# Side-chain swaps in a minibinder against a KTSC domain protein

The target was a KTSC domain-containing protein from an unclassified Chryseobacterium, possibly a single domain of it. Its site spanned strands and helices rich in aromatic and aliphatic residues, bordered by acidic side chains and both chain ends.

Target sequence: MTYNLKNVKDLGNIKEVKFEIETYIDDVLSETNDETYLFYYNRSNQIEKIQHKGEKENILENLLPSAVESFKNFAGKLVNDTKINANKVS

Starting binder sequence: MSVEELLEEFLRLLERAARNPDDADARRDAAQSADYIAKVLESEESFKKFIKRVLKRIRSKGGRRRRIRFRILRIIMFSVYIIFYDKRNQ

Predicted structure:
Amino acid sequence: MTYNLKNVKDLGNIKEVKFEIETYIDDVLSETNDETYLFYYNRSNQIEKIQHKGEKENILENLLPSAVESFKNFAGKLVNDTKINANKVS
Amino acid sequence: MSVEELLEEFLRLLERAARNPDDADARRDAAQSADYIAKVLESEESFKKFIKRVLKRIRSKGGRRRRIRFRILRIIMFSVYIIFYDKRNQ
Repeated sequence: MTYNLKNVKDLGNIKEVKFEIETYIDDVLSETNDETYLFYYNRSNQIEKIQHKGEKENILENLLPSAVESFKNFAGKLVNDTKINANKVS
Repeated sequence: MSVEELLEEFLRLLERAARNPDDADARRDAAQSADYIAKVLESEESFKKFIKRVLKRIRSKGGRRRRIRFRILRIIMFSVYIIFYDKRNQ
């Protein structure tokens, strides 16, 4: 699975973050999907919840332990740097 | 542990989590195994190759557990993307 950040839509305290995901099976591209995440921020602009769009589960607790602080950094950058798509190295 | 032993352990934990979708400990154990593997492999590309091997091993399985396995893998891959994105942008 390969993630490509495609779009960030600002909805106030929520950011709608869209990724394109490529899934390979036996080195053949099997599936290309878009996944949209909802990033919920508190009044201090700190990330407090993440959901897949259309689902109620907060998946912040399901991230890999090592990803939690990195995710907070990523989510914080989306508040302060709307050019994150243009700065992606991939 | 060898990469082969890590693969077999992760596959076992992934299947246990898929069979027990309401078991938070089963999901956490799979996430912790993937977290360790990401640390050992040290690169996003090596981790993507590891996941390709996982997908090859599980590709023939269908039904409800297929969706659960892929959902778990997508959260893991999102986490790994975030970890390595953060490292690139420090």

The 90-residue binder laid helix 4 across the site, with helices 2 and 3 contacting the margins. Each effect below rests on a model's assessment of a predicted interface, so structures and outcomes were computed, not measured. Every variant was made from and compared with the template, the best design up to that point. Target residues are marked as such, and all others belong to the binder.

## Helix 4 and the aromatic patch

R74Q/I83M/D86F ranked lower than the starting template. Q74 still lay against target M1 and E35 but lacked arginine's salt bridge to the latter, while M83 kept isoleucine's contacts. F86 traded hydrogen bonds to target S70 and N73 for packing on target N73, F74 and K77. The lost polar bonds may have mattered, though their effects could not be separated.

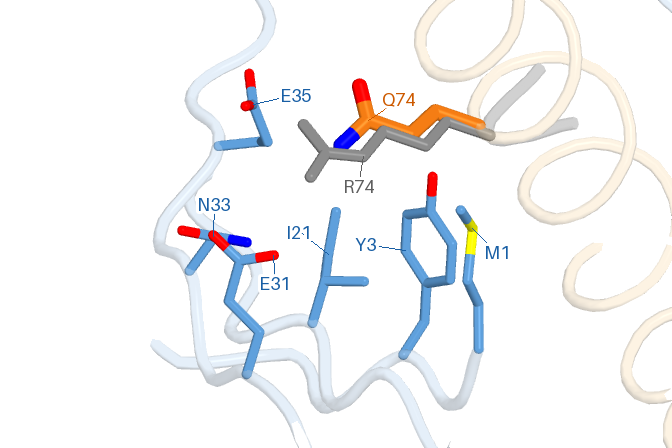
R74Q near target M1, Y3 and E35, with the old side chain gray, the new one orange and target residues blue. Throughout, dashed lines are the polar contacts of just the one model drawn; the text follows the consensus of the predictions, so the two can differ.

F78W/D86A/R88N was computed to be strongly unfavorable. F78 had nestled among target Y3, F19, Y37, I50, L63 and F71, whereas R88 had no stable partner. The variant could not be placed reliably, so its contacts were unknown. Tryptophan may have been too large for that patch, and alanine cannot make the side-chain hydrogen bonds of D86.

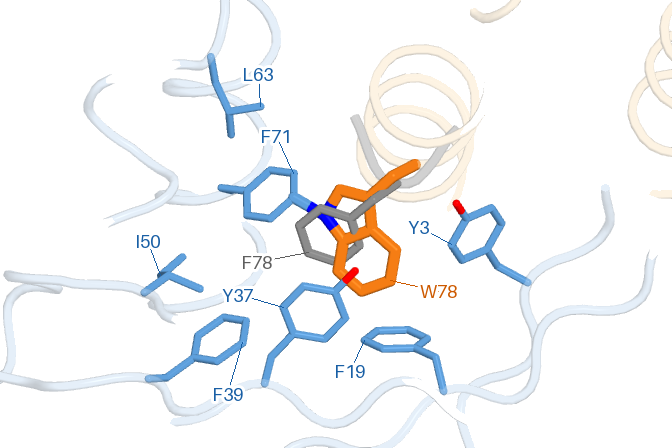
F78W among target Y3, F19, Y37 and F71.

F78M/D86E was predicted to bind much more weakly. M78 kept the aromatic neighbors but no longer reached target I50 and L63. E86 formed a salt bridge with target K77 in place of the hydrogen bonds to target S70 and N73. Both swaps preserved general chemical character, suggesting that shape and length mattered at one or both positions.

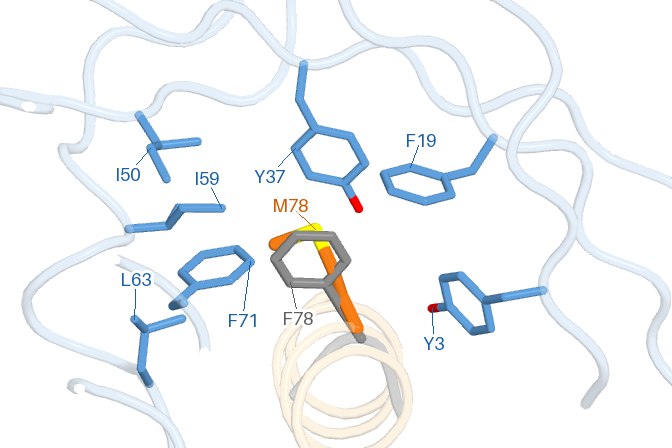
F78M with target Y3, F19, Y37, I50, L63 and F71.

R59Y/D86K/R88F ranked far lower. No dependable arrangement emerged to show new contacts. Tyrosine removed the charge that had paired R59 with target D26, and lysine put a long, positive side chain where D86 had accepted hydrogen bonds. Either could have contributed, as could the added ring at position 88.

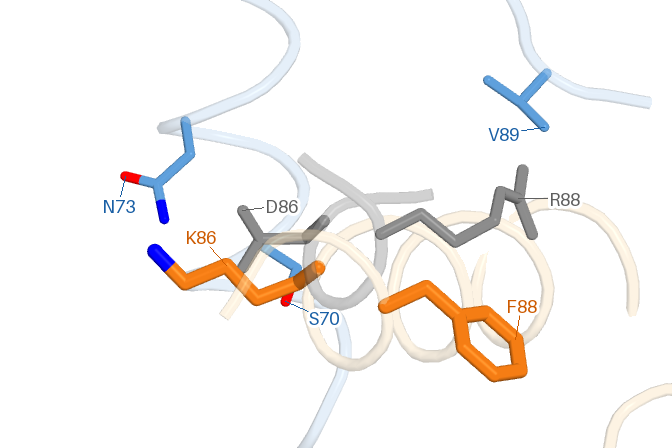
D86K and R88F, overlaid on the template's pose, near target S70, N73 and V89.

S79Y/N89D was expected to hurt considerably. The small S79 had hydrogen-bonded to the backbone of target L64, whereas tyrosine lay against target I59, L63 and F71. D89 replaced a backbone hydrogen bond to target K77 with a salt bridge. The binder shifted and D35 lost contacts with target P65 and S66, perhaps because the ring needed more room.

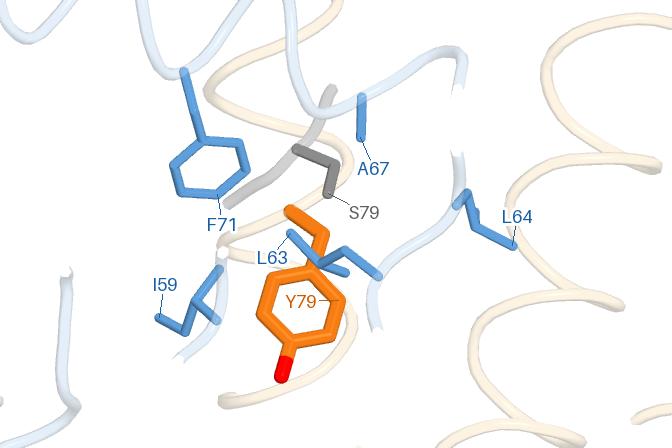
S79Y beside target I59, L63, L64 and F71.

## The flanking helices and the target's chain ends

R28K/D35Q was predicted to improve binding and became the template. K28 touched target N62, where arginine had had no lasting contact. D35 had hydrogen-bonded to target S66, while Q35 bonded to the backbone of target N62 and L64 and packed against target L63 and L64. The binder shifted, bringing Q32 onto target L64 and L55 onto target T23. A neutral amide, able to donate and accept hydrogen bonds, may have suited this stretch of backbone and leucines, but neither swap was tested alone.

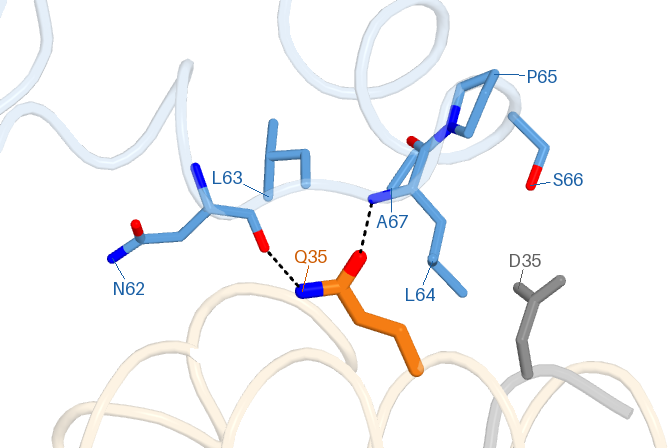
D35Q along target N62, L63, L64, P65 and S66.

K56R/M77Y ranked about level with the new template and was not kept. R56 preserved lysine's salt bridge to target D26, and Y77 covered target M1 and Y3 as methionine had. Each replacement apparently did the same job as the original.

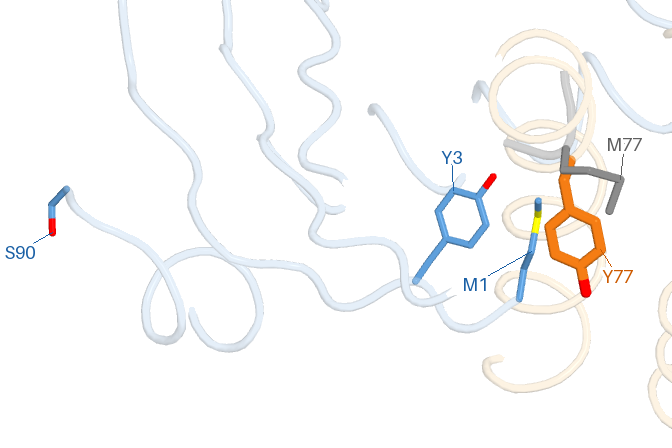
M77Y next to target M1, Y3 and S90.

R59L/I83M/Y85F was computed to be roughly neutral, leaving the template in place. L59 stayed against target I25 without the salt bridge to target D26, and M83 stayed on target A67. F85 retained target F74 but lost target I84. Neither that salt bridge nor the tyrosine hydroxyl appeared essential.

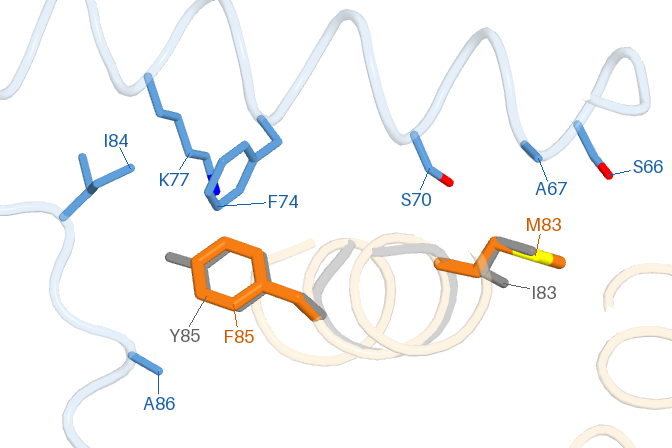
Y85F and I83M with target A67, F74 and I84.

R71Q/M77D/R88Y was predicted to impair binding severely. Q71 lost the salt bridge to target E55, and Y88 lost arginine's contact with target N87. Where M77 had covered target M1 and Y3, D77 only grazed the tyrosine. The binder moved, and helix 3 lost contacts with target T23, D27 and S90. A short, charged side chain on a largely nonpolar surface was one plausible cause.

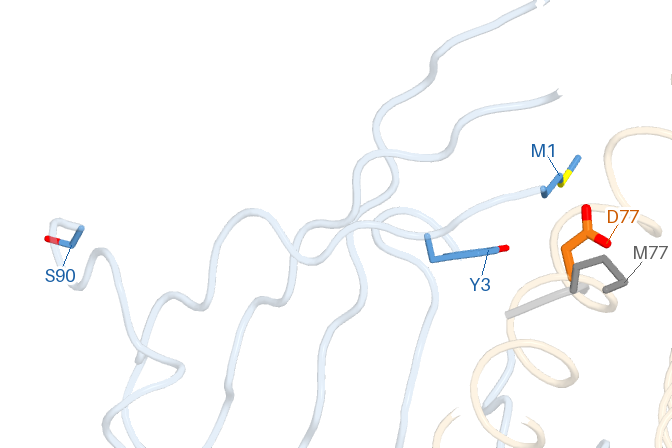
M77D near target M1, Y3 and S90.

F47Y/I51E/Y81R ranked higher, and all three swaps were carried into the template. I51 had rested on target S90, whereas E51 lay against target M1 and hydrogen-bonded to its backbone. R81 gave up tyrosine's contacts with target F19 and V89, kept target Y3, and hydrogen-bonded to the backbone of target M1 and S90. Position 47 had little target contact before or after. Polar bonds to the two neighboring chain ends offered a possible explanation for the combined gain.

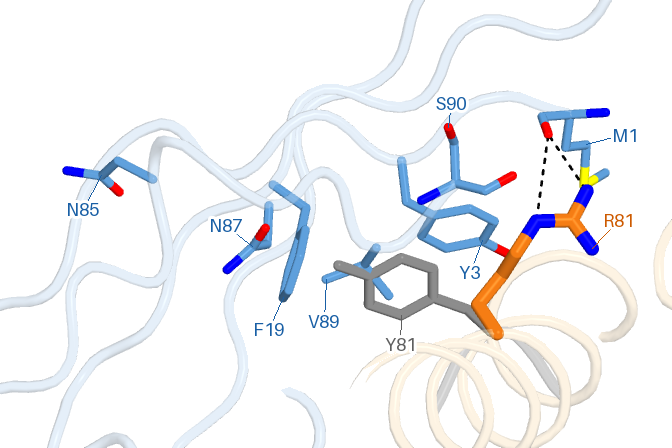
Y81R with target M1, Y3, F19, V89 and S90.

K48M/K56D/R74K left predicted binding about unchanged and was set aside. Position 48 remained peripheral, brushing target M1 instead of target S90. D56 lost the salt bridge and put like charge beside target D26, though it hydrogen-bonded to that residue's backbone. K74 kept arginine's bonds to target N33 and E35 and added a salt bridge to target E31, so lysine seemed an adequate substitute.

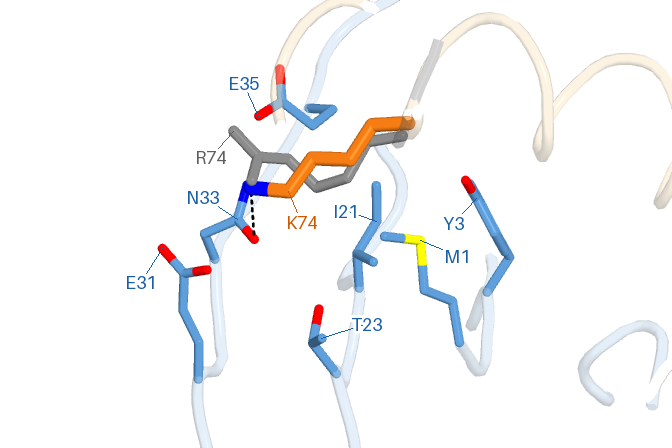
R74K facing target M1, E31, N33 and E35.

R71E/R81Y/Y85L ranked alongside the template without replacing it. E71 lost the salt bridge to target E55, and L85 kept only target F74 among tyrosine's partners. Y81 regained target F19 but gave up the bonds to the chain ends. This reversal cautioned against crediting the previous gain to R81 alone, and the R71 salt bridge looked dispensable.

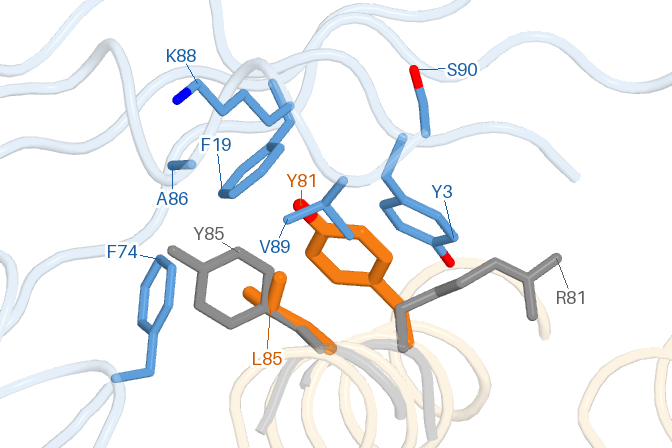
R81Y and Y85L near target Y3, F19, F74, V89 and S90.

K28E/E51K/F78Y was computed to be highly unfavorable. Its placement was too uncertain for contacts to be read. The swaps reversed the charges beside target N62 and M1 and added a hydroxyl to the ring that had sat among target Y3, F19, Y37 and F71. Burying that hydroxyl could have been costly, as could placing lysine near the target's amino terminus.

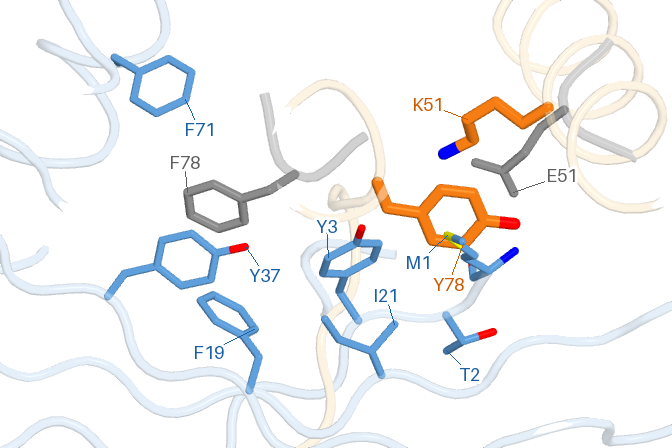
F78Y and E51K, overlaid on the template's pose, with target M1, Y3, F19, Y37 and F71.

## The acidic strands and adjoining loops

R74Q/I75F/M77Q was expected to make little difference, and the template stood. Q74 lost the salt bridge to target E35 but still hydrogen-bonded to target N33. F75 and Q77 kept their predecessors' contacts with target H52 and M1, respectively. A polar side chain therefore seemed sufficient at position 74 in this setting. With I83M also tolerated earlier, suspicion for the first variant's decline fell on D86F, although the templates differed.

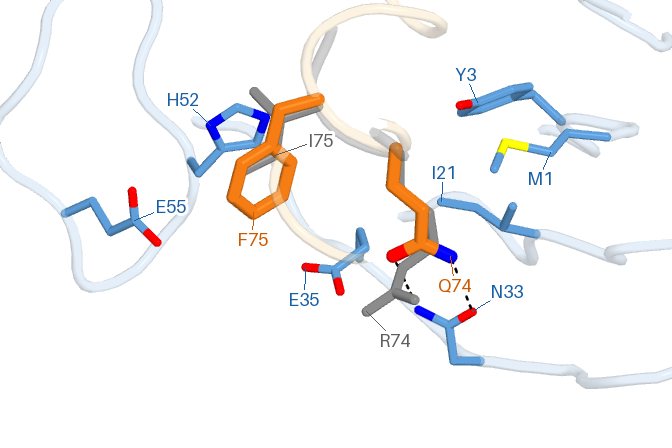
R74Q and I75F with target M1, N33, E35 and H52.

R71S/R74F/Y85H was predicted to bind far more weakly. S71 lost the salt bridge to target E55. F74 lay against target Y3, I21, E35 and Y37 without arginine's polar bonds, and H85 left target F74 and its other partners for target S90. Since the R71 bridge had been lost before without penalty, the likelier causes were a nonpolar ring against an acidic residue or the lost packing at position 85.

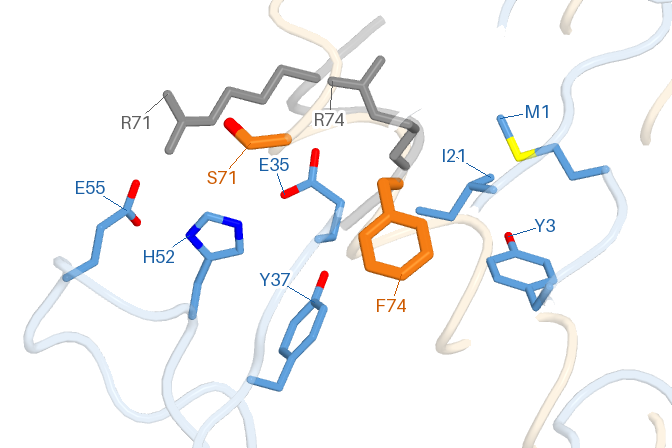
R74F and R71S near target Y3, E35, Y37, H52 and E55.

D29N/K56R ranked about the same and was not adopted. Position 29 had no consistent target contact with either side chain, and arginine again maintained the salt bridge to target D26.

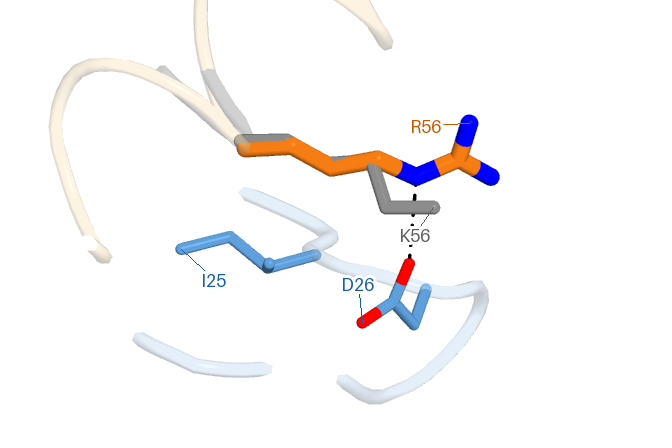
K56R beside target I25 and D26.

Q32I/R59F/R74I was expected to hurt. I32 added target L63 to the existing contact with target L64. F59 kept target I25 and touched target E31 but lost the salt bridge to target D26. I74 retained none of arginine's polar bonds and simply abutted target E35. As with phenylalanine, a nonpolar residue here may have shielded the carboxylate from water without offering it a partner.

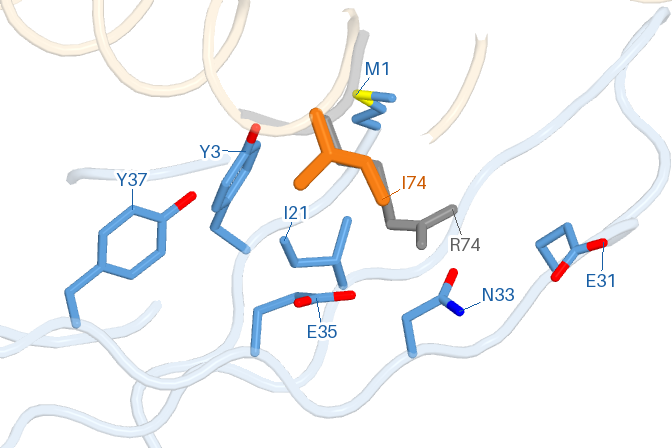
R74I with target M1, I21, N33 and E35.

## The target's helical face

S79I/Y85L was computed to be about neutral and was not retained. S79 had touched target F71 in this template, and isoleucine extended that to target I59 and L63. L85 held target F74 and K88 but lost target K77 and V89. I79 reached the same residues as the earlier Y79, so these contacts alone did not explain the different outcomes. Side-chain size, the accompanying swaps or the changed template could have.

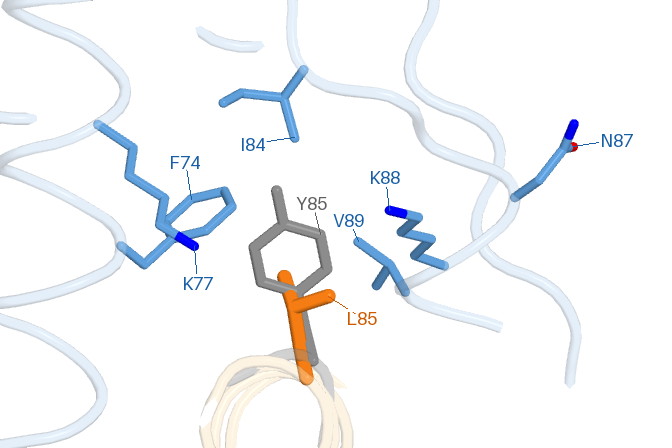
Y85L near target F74, K77, K88 and V89.

## The whole interface

The best design carried R28K/D35Q/F47Y/I51E/Y81R. It ranked higher than the start, and its interface was predicted with confidence.

Final binder sequence: MSVEELLEEFLRLLERAARNPDDADARKDAAQSAQYIAKVLESEESYKKFEKRVLKRIRSKGGRRRRIRFRILRIIMFSVRIIFYDKRNQ

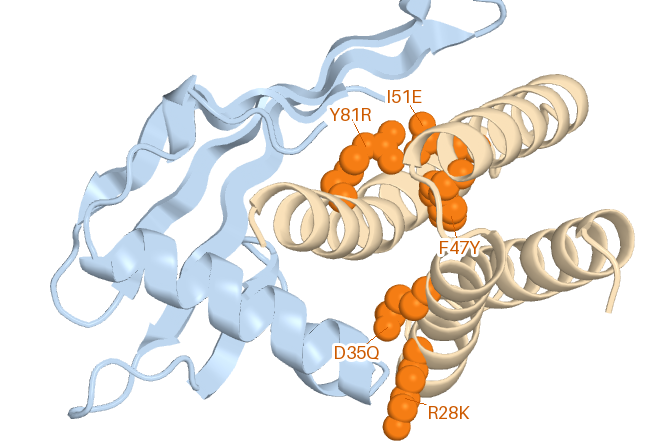
The final complex, with the target pale blue, the binder pale orange and side chains that differ from the start as orange spheres.

The predictions favored a hydrophobic center on helix 4, with F78 among the target's aromatic rings and the unvaried I82 nearby, followed by D86 hydrogen-bonding to target S70 and N73. Every variant that replaced F78 or D86 ranked lower, although always with other swaps present. Position 74 appeared to need a long polar side chain, such as arginine, lysine or glutamine. Position 77 accepted methionine, tyrosine or glutamine, and position 85 accepted tyrosine, phenylalanine or leucine against target F74.

At the margins, the predictions favored designs that hydrogen-bonded to the target's backbone, through Q35 at target N62 and L64 and through E51 and R81 at the chain ends, though tyrosine also served at position 81. Salt bridges from positions 56, 59 and 71 each seemed expendable. With the caution that no swap was isolated, the predictions argued against replacing F78 or D86, and against a nonpolar residue at 74, aspartate at 77, tyrosine at 79, histidine at 85 or reversed charges at 28 and 51.